# Mutating a minibinder against a Metallibacterium phosphatase-like domain

A tryptophan, flanked by aliphatic side chains and several glutamates, marked the site on the target, a beta-lactamase hydrolase-like protein phosphatase-like domain-containing protein from Metallibacterium.

Target sequence, possibly a single domain: MTTCAPRCIEGRLYCMGQPEHADLQALARKGVRRVINLRPHSELDWDEAACAATCGLEYVNIPVATPADLDRAHATALHEALQGDAPVLVHCGSANRVGALLALVATWEWGHPPEVALELGRSAGLAALEPAVRVRLGLPLD

Starting binder, a helical design of 77 residues: QTDRELLRALIREVAKFKAHKFKNPKKLRRVVKNLIKSVRPSLERKYRKALKDPKKRRKFEEMVYHYIKFKMRIARN

Backbone model:
């Protein structure tokens, strides 16, 4: 599955891999006011916080470097960062970590059944991290 | 596996509706039952065994209900 273009849920939650400056500009024009980046700064080859600021976007970094970071603290941080009235962007390198962490938020913070949470994660970009998500949600591995 | 594929298909059908369509929570479970009752014929034929199993049908209804609750949450935030 490709993650080059943003996925949008309800016109309010955008999920994608690494945006370029033009992507941030386009999303700002669509009403996005916050960028939530799940990549550690060491993975970036640009000053994304500065770029987001030039687009009028609030910038939040919740670094997920390894599957060990798929935990309650990071899920709570994403849950809190998703609050507000305006649309938001959540991104990583390929949207895989976005889908993974969103699935955990859906169950741990929002109380959805694990099977539904997994499908929500897939719709947001979850791919290779699915086994790690299944373990955390108590689902059987395929 | 078949159950997982059916859930995914049902979620795709529900994903087509905007969250404001589901604004009465007292009626939401009935709306879900009607949505599953009226799945398009190709889904009904392919997954007939699962859809006619009362235990599996109730599980799918609960899962679709929760998916709609997720949509409502995202629309509200």
């Amino acid at each position: 599955m490709t993650t080059c273009a943003p996925r949008c849920i309800e016109g309010r939650l955008y999920c994608m891999g690494q945006p370029e400056h033009a992507d941030l500009q386009a999303l700002a024009r669509k009403g996005v006011r916050r960028v939530i980046n799940l990549r550690p700064h060491s993975e970036l080859d640009w000053d994304e916080a500065a770029c987001a600021a030039t687009c009028g976007l609030e910038y939040v970094n919740i670094p997920v470097a390894t599957p060990a970071d798929l935990d309650r603290a990071h899920a709570t941080a994403l849950h809190e960062a998703l609050q507000g009235d305006a649309p938001v962007l959540v991104h990583c390198g390929s949207a895989n970590r976005v889908g993974a962490l969103l699935a955990l938020v859906a169950t741990w913070e929002w109380g959805h059944p694990p099977e539904v949470a997994l499908e929500l994660g897939r719709s947001a970009g979850l791919a290779a991290l699915e086994p790690a998500v299944r373990v955390r949600l108590g689902l059987p591995l395929d | 596996q078949t159950d997982r594929e059916l859930l995914r298909a049902l979620i795709r059908e529900v994903a087509k509706f905007k969250a404001h369509k589901f604004k009465n929570p007292k009626k939401l479970r009935r709306v879900v039952k009607n949505l599953i009752k009226s799945v398009r014929p190709s889904l009904e034929r392919k997954y007939r065994k699962a859809l006619k199993d009362p235990k599996k049908r109730r599980k799918f209804e609960e899962m679709v209900y929760h998916y709609i609750k997720f949509k409502m949450r995202i629309a509200r935030n």

Every structure and outcome here reflects how a prediction model saw the interface, and none was measured in a laboratory. Each trial mutated the best binder so far, called the reference, and was compared with it. Mutations were carried forward only where stated.

## Trial 1: Ala19Arg

Ala19Arg made predicted binding far weaker. In the binder's first helix, alanine had rested against target Glu10 and formed a backbone hydrogen bond with it. Arginine might seem a natural partner for glutamate, but the variant could not be placed reliably, perhaps because a long side chain did not fit.

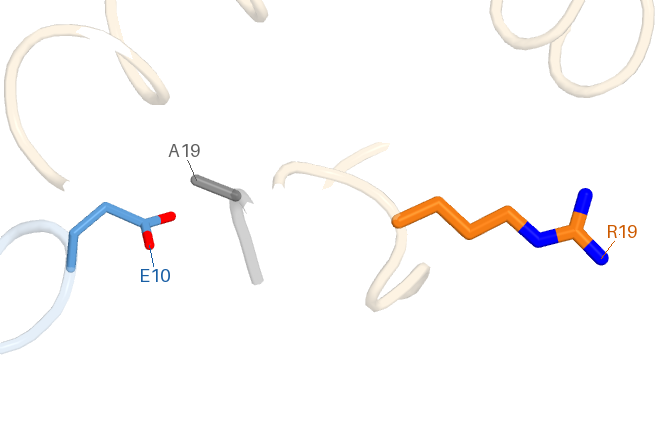
Ala19Arg overlaid on the earlier pose beside target Glu10, with the old side chain gray, the new one orange and the target residue blue. Only one of the repeated predictions is pictured each time, with dashes for its possible hydrogen bonds; only those that persist from model to model count as bonds in the text.

## Trial 2: Ala19Gly

The Ala19Gly variant was predicted to bind more weakly, and its position was uncertain. Glycine removed the methyl group beside target Glu10 and tends to loosen helices, so this position probably suited a small, helix-forming residue.

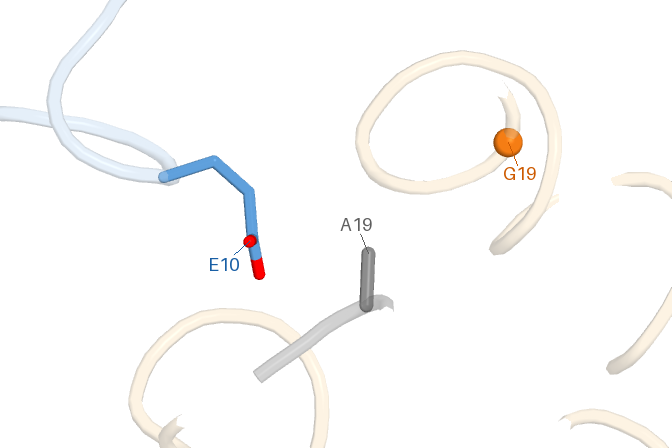
Ala19Gly overlaid on the earlier pose, with target Glu10.

## Trial 3: Arg8Lys

Arg8Lys, in the first helix, came out behind in the prediction. Lysine still touched target Glu119 but lacked arginine's salt bridge to it, and binder Arg4 lost its bridge to target Glu130. Keeping the charge apparently did not replace arginine's reach and geometry.

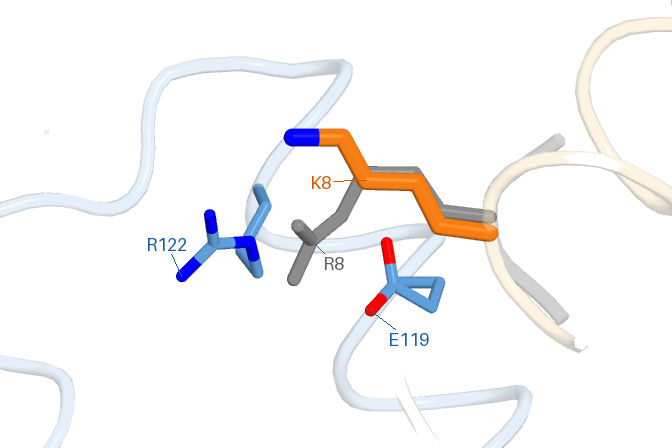
Arg8Lys with target Glu119 and Arg122.

## Trial 4: Arg8Asn, Ala19Lys and Lys69Thr

Together, Arg8Asn, Ala19Lys and Lys69Thr greatly weakened predicted binding, leaving no dependable pose. They removed a charged partner of target Glu119, added bulk beside target Glu10 and altered a marginal contact with target His112. Their effects could not be separated.

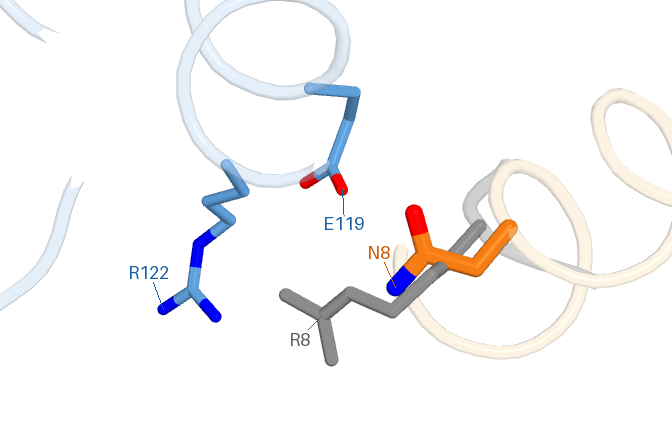
Arg8Asn overlaid on the earlier pose, with target Glu119 and Arg122.

## Trial 5: Phe17Ile, Ile74Leu and Asn77His

With Phe17Ile, Ile74Leu and Asn77His, predicted binding was weaker and the pose uncertain. Binder Phe17 and Asn77 had only grazed the target, whereas Ile74, in the fourth helix, had nestled among target Ile9, Glu10, Leu13 and Trp110. Leucine's different branching was a plausible but unproven cause.

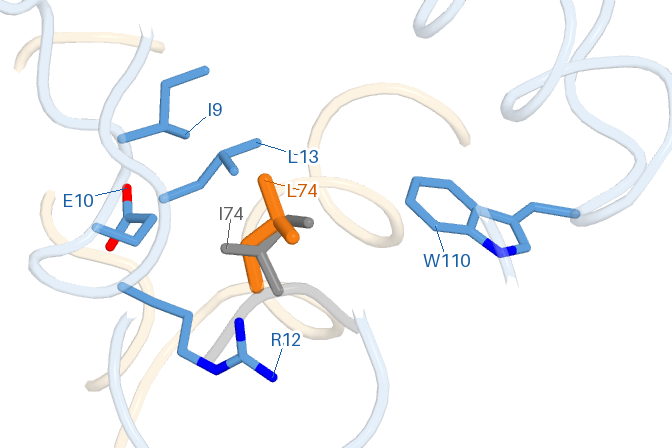
Ile74Leu with target Ile9, Glu10, Arg12, Leu13 and Trp110.

## Trial 6: Arg45Lys, Phe70Val and Lys71Arg

Arg45Lys, Phe70Val and Lys71Arg came out far ahead in the prediction, and all three entered the reference. In the fourth helix, valine kept target Trp110 and His112 but gave up Ile9 and Leu120, while binder Ile74 gained contact with that leucine. Binder Arg71 preserved the salt bridge to target Glu10, and position 45 had no consistent partner. The smaller valine may have let the helix settle differently, although this trial isolated no mutation.

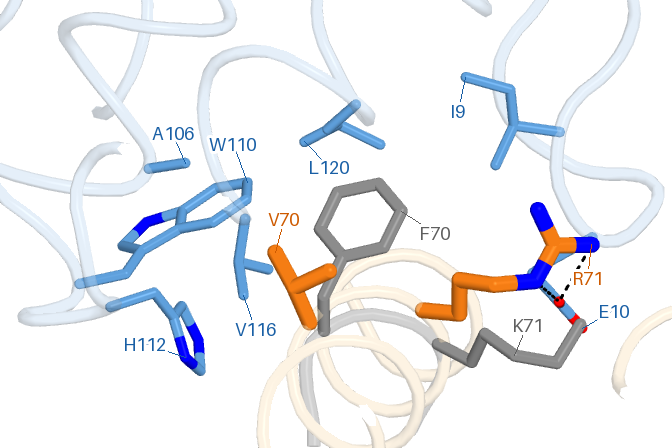
Phe70Val and Lys71Arg with target Ile9, Glu10, Trp110, His112 and Leu120.

## Trial 7: Arg71Tyr

Predicted binding was much weaker with Arg71Tyr. Tyrosine lay against target Ile9, Glu10 and Leu120 and hydrogen-bonded to Ser123, but the salt bridge to target Glu10 disappeared. The added contacts seemingly could not repay the loss of that charge pair.

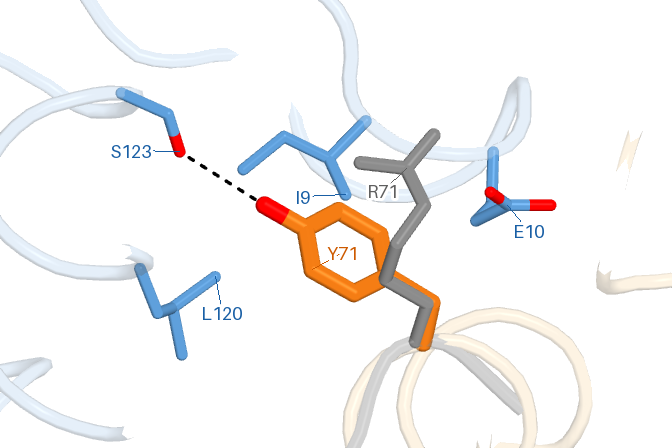
Arg71Tyr with target Ile9, Glu10, Leu120 and Ser123.

## Trial 8: Phe17Arg

The Phe17Arg variant was predicted to bind more tightly and became the reference. Neither side chain at this first-helix position held a steady target contact, so the effect appeared indirect. The pose shifted, bringing Val31 and Asn34 of the binder's second helix onto target Glu10. Binder Arg4 lost its salt bridge to target Glu130 but also escaped the like charges of target Arg122 and Arg134.

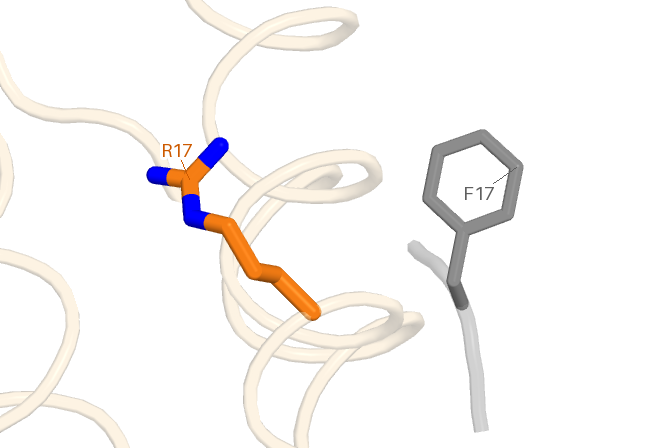
Phe17Arg, with the old binder overlaid on the new pose and no target residue near enough to draw.

## Trial 9: Val31Lys, Arg40His and Ala75Tyr

Val31Lys, Arg40His and Ala75Tyr fell far behind in the prediction, with no trustworthy placement. Binder Val31 and Ala75 had both touched target Glu10, and loop residue Arg40 had leaned on target Arg122 and Ser123. Crowding around the glutamate was one possible explanation.

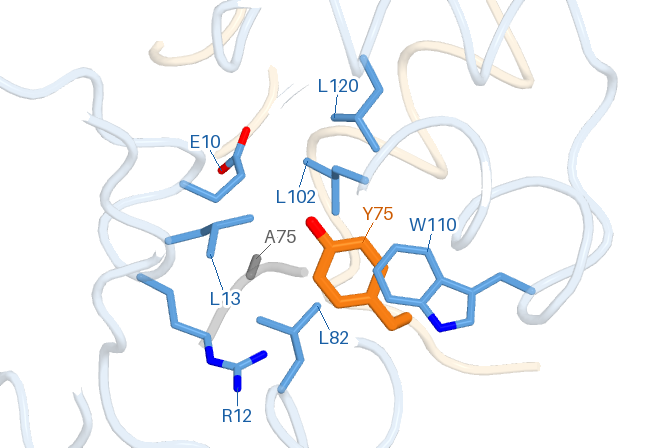
Ala75Tyr overlaid on the earlier pose, with target residues including Glu10, Arg12, Leu13 and Trp110.

## Trial 10: Met63Phe

Met63Phe strengthened predicted binding and was carried forward. From the fourth helix, methionine had only brushed target Glu115 and Val116, whereas phenylalanine packed against both and against Glu119. The broad, rigid ring probably covered the valine and the glutamates' carbon stems better. Binder Arg76 also gained a hydrogen bond to the backbone of target Asp85.

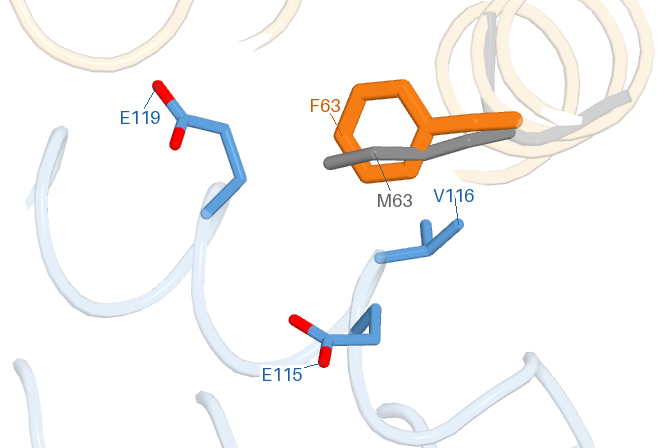
Met63Phe with target Glu115, Val116 and Glu119.

## Trial 11: Ile36Ala, Lys69Leu and Val70Phe

Combining Ile36Ala, Lys69Leu and Val70Phe made predicted binding far weaker. Binder positions 36 and 69 had little or no target contact before or after. Phenylalanine traded target Val116 for Leu120, which binder Ile74 lost, suggesting competition for that leucine, though the other mutations may have contributed.

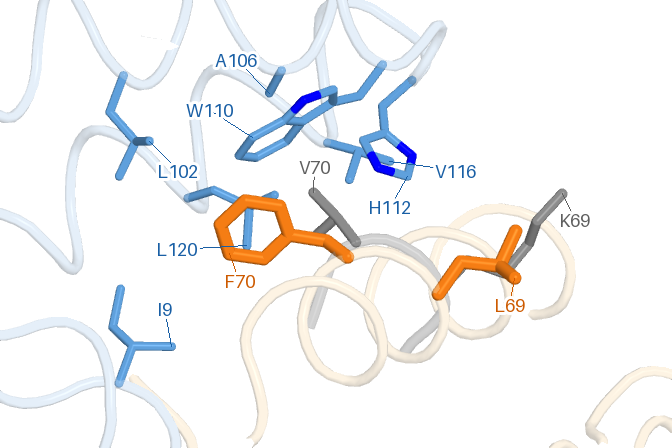
Val70Phe and Lys69Leu with target Trp110, His112, Val116 and Leu120.

## Trial 12: Phe63Arg

With Phe63Arg, the design was predicted to bind much more weakly. Arginine formed a salt bridge to target Glu115 but abandoned Val116 and Glu119, while binder Lys46 lost its own bridge to the same Glu115. Packing had apparently been sacrificed merely to exchange one charge pair for another.

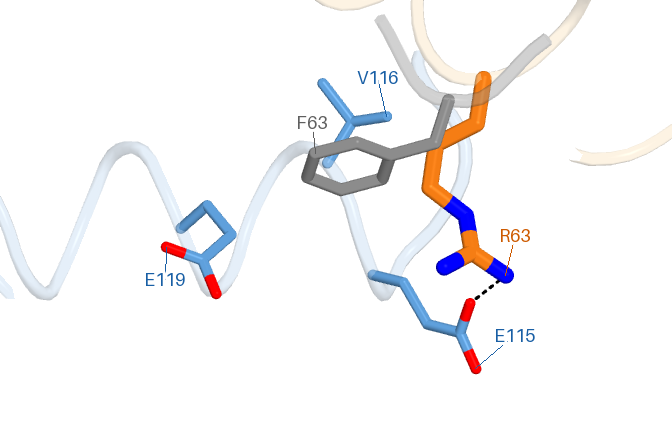
Phe63Arg with target Glu115, Val116 and Glu119.

## Trial 13: Asn34Met

Asn34Met left predicted binding about the same and was not kept. Methionine stayed against target Glu10 without asparagine's hydrogen bond, suggesting that this bond from the second helix was replaceable.

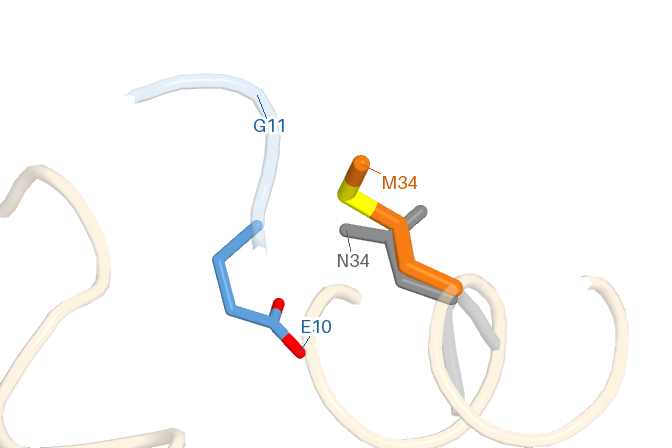
Asn34Met with target Glu10 and Gly11.

## Trial 14: Glu44Leu, Phe63Met and Tyr67Met

The prediction put Glu44Leu, Phe63Met and Tyr67Met behind the reference. Binder position 44 had no regular partner. Met63 only skimmed the target, and Met67 kept target Val116 but lost Glu119 and Leu120. Two flexible chains probably covered this target helix less well than two rings.

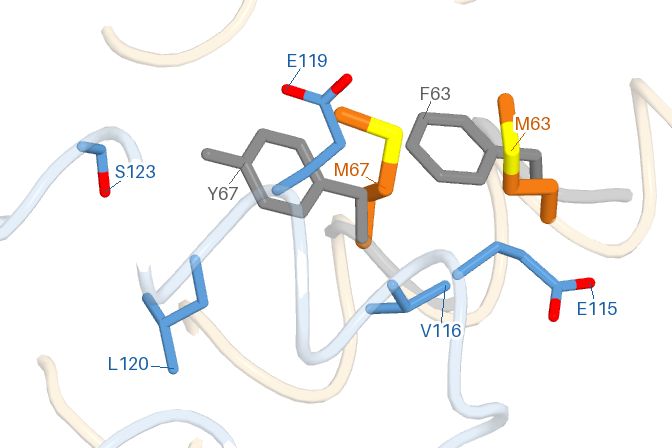
Tyr67Met and Phe63Met with target Glu115, Val116, Glu119 and Leu120.

## Trial 15: Val31Thr, Tyr67Leu and Val70Phe

Predicted binding weakened sharply with Val31Thr, Tyr67Leu and Val70Phe. Threonine scarcely reached target Glu10, leucine retained only a glancing contact with target Val116, and binder Ile74 again lost target Leu120 as phenylalanine took it up. Any of these losses could have mattered.

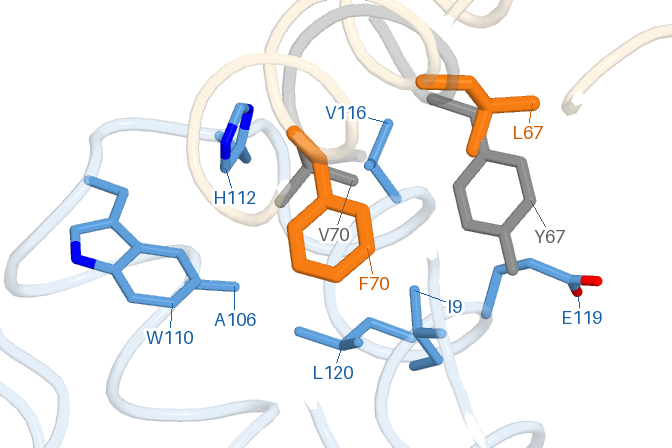
Val70Phe and Tyr67Leu with target Trp110, His112, Val116, Glu119 and Leu120.

## Trial 16: His66Val, Arg71Lys and Arg76Tyr

His66Val, Arg71Lys and Arg76Tyr came out far behind in the prediction. Valine kept target Pro113 and added Val116, and lysine preserved the bridge to target Glu10. Tyrosine, in the binder's terminal loop, lost contact with target Pro87 and both the salt bridge and hydrogen bond to Asp85. That made it a likely contributor, although binder Val70 also lost target Trp110.

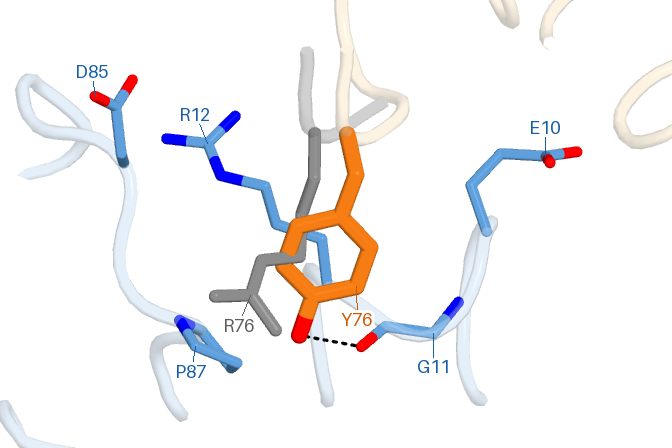
Arg76Tyr with target Arg12, Asp85 and Pro87.

## Trial 17: Arg71Tyr

Retried on the current reference, Arg71Tyr gave weaker predicted binding. Tyrosine again exchanged the salt bridge to target Glu10 for wider packing and a hydrogen bond to target Ser123. Binder Tyr67 also lost target Val116 and Leu120, perhaps displaced by the neighboring ring.

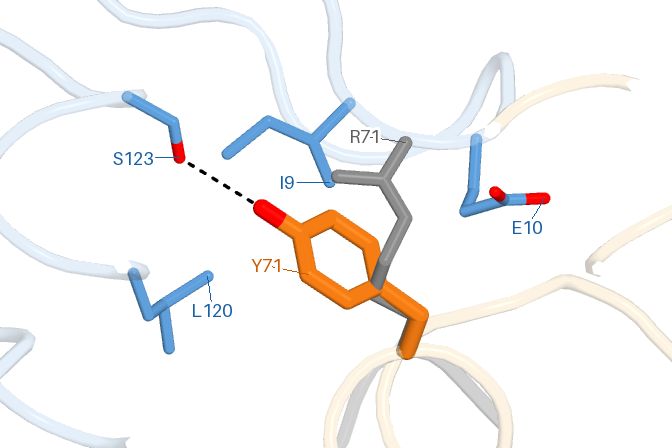
Arg71Tyr with target Ile9, Glu10, Leu120 and Ser123.

## Trial 18: Val70Phe

Val70Phe alone made predicted binding far weaker. The ring kept all of valine's partners and added target Leu120, but binder Tyr67 and Ile74 both lost that leucine. This isolated the value of valine, which probably left its neighbors room to pack.

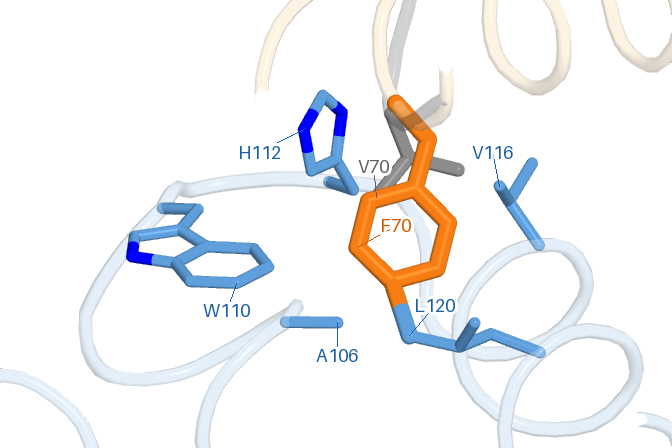
Val70Phe with target Ala106, Trp110, His112, Val116 and Leu120.

## Trial 19: Val31His, Asn34His and Ala75Arg

The variant carrying Val31His, Asn34His and Ala75Arg was predicted to bind far more weakly. Binder His31 gained a hydrogen bond to target Glu10 and Arg75 still touched that glutamate, but His34 lost it. Binder Arg76 lost target Arg12 and its hydrogen bond to Asp85, and binder Tyr67 lost target Leu120. The combined bulk may have disturbed the surrounding fit.

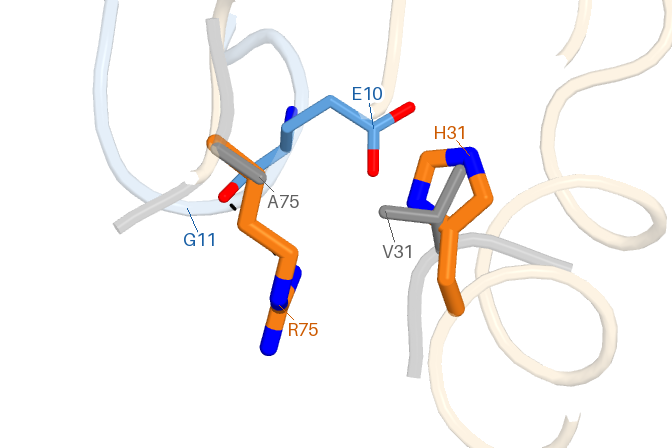
Ala75Arg and Val31His with target Glu10 and Gly11.

## What the target wants from a binder

The best design came from trial 10 and carried Phe17Arg, Arg45Lys, Met63Phe, Phe70Val and Lys71Arg. Its predicted binding was far stronger than the starting design's, and its interface was modelled with confidence.

Final sequence: QTDRELLRALIREVAKRKAHKFKNPKKLRRVVKNLIKSVRPSLEKKYRKALKDPKKRRKFEEFVYHYIKVRMRIARN

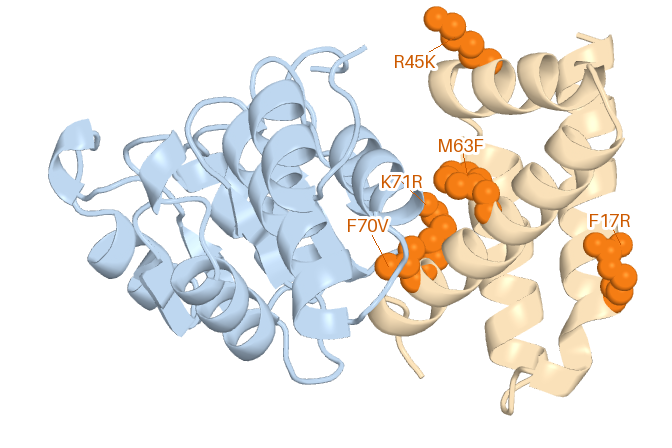
The final complex, with the target pale blue, the binder pale orange and side chains that differ from the start as orange spheres.

The predictions favored an interface carried by the binder's fourth helix: aromatic rings at 63 and 67 over target Val116 and the nearby glutamates, a compact valine at 70 against target Trp110 and His112, and isoleucine at 74 reaching target Ile9, Leu13 and Leu120. Around this core they favored positive side chains at binder positions 71 and 76, paired with target Glu10 and Asp85, and arginine at 17, which seemed to act through the pose. The evidence for 67, 74 and 76 was less direct, since these were mutated only in combinations.

The predictions argued against phenylalanine at 70, trading the ring at 63 for a charge, trading the charge at 71 for a ring and, more tentatively, enlarging the small binder residues around target Glu10.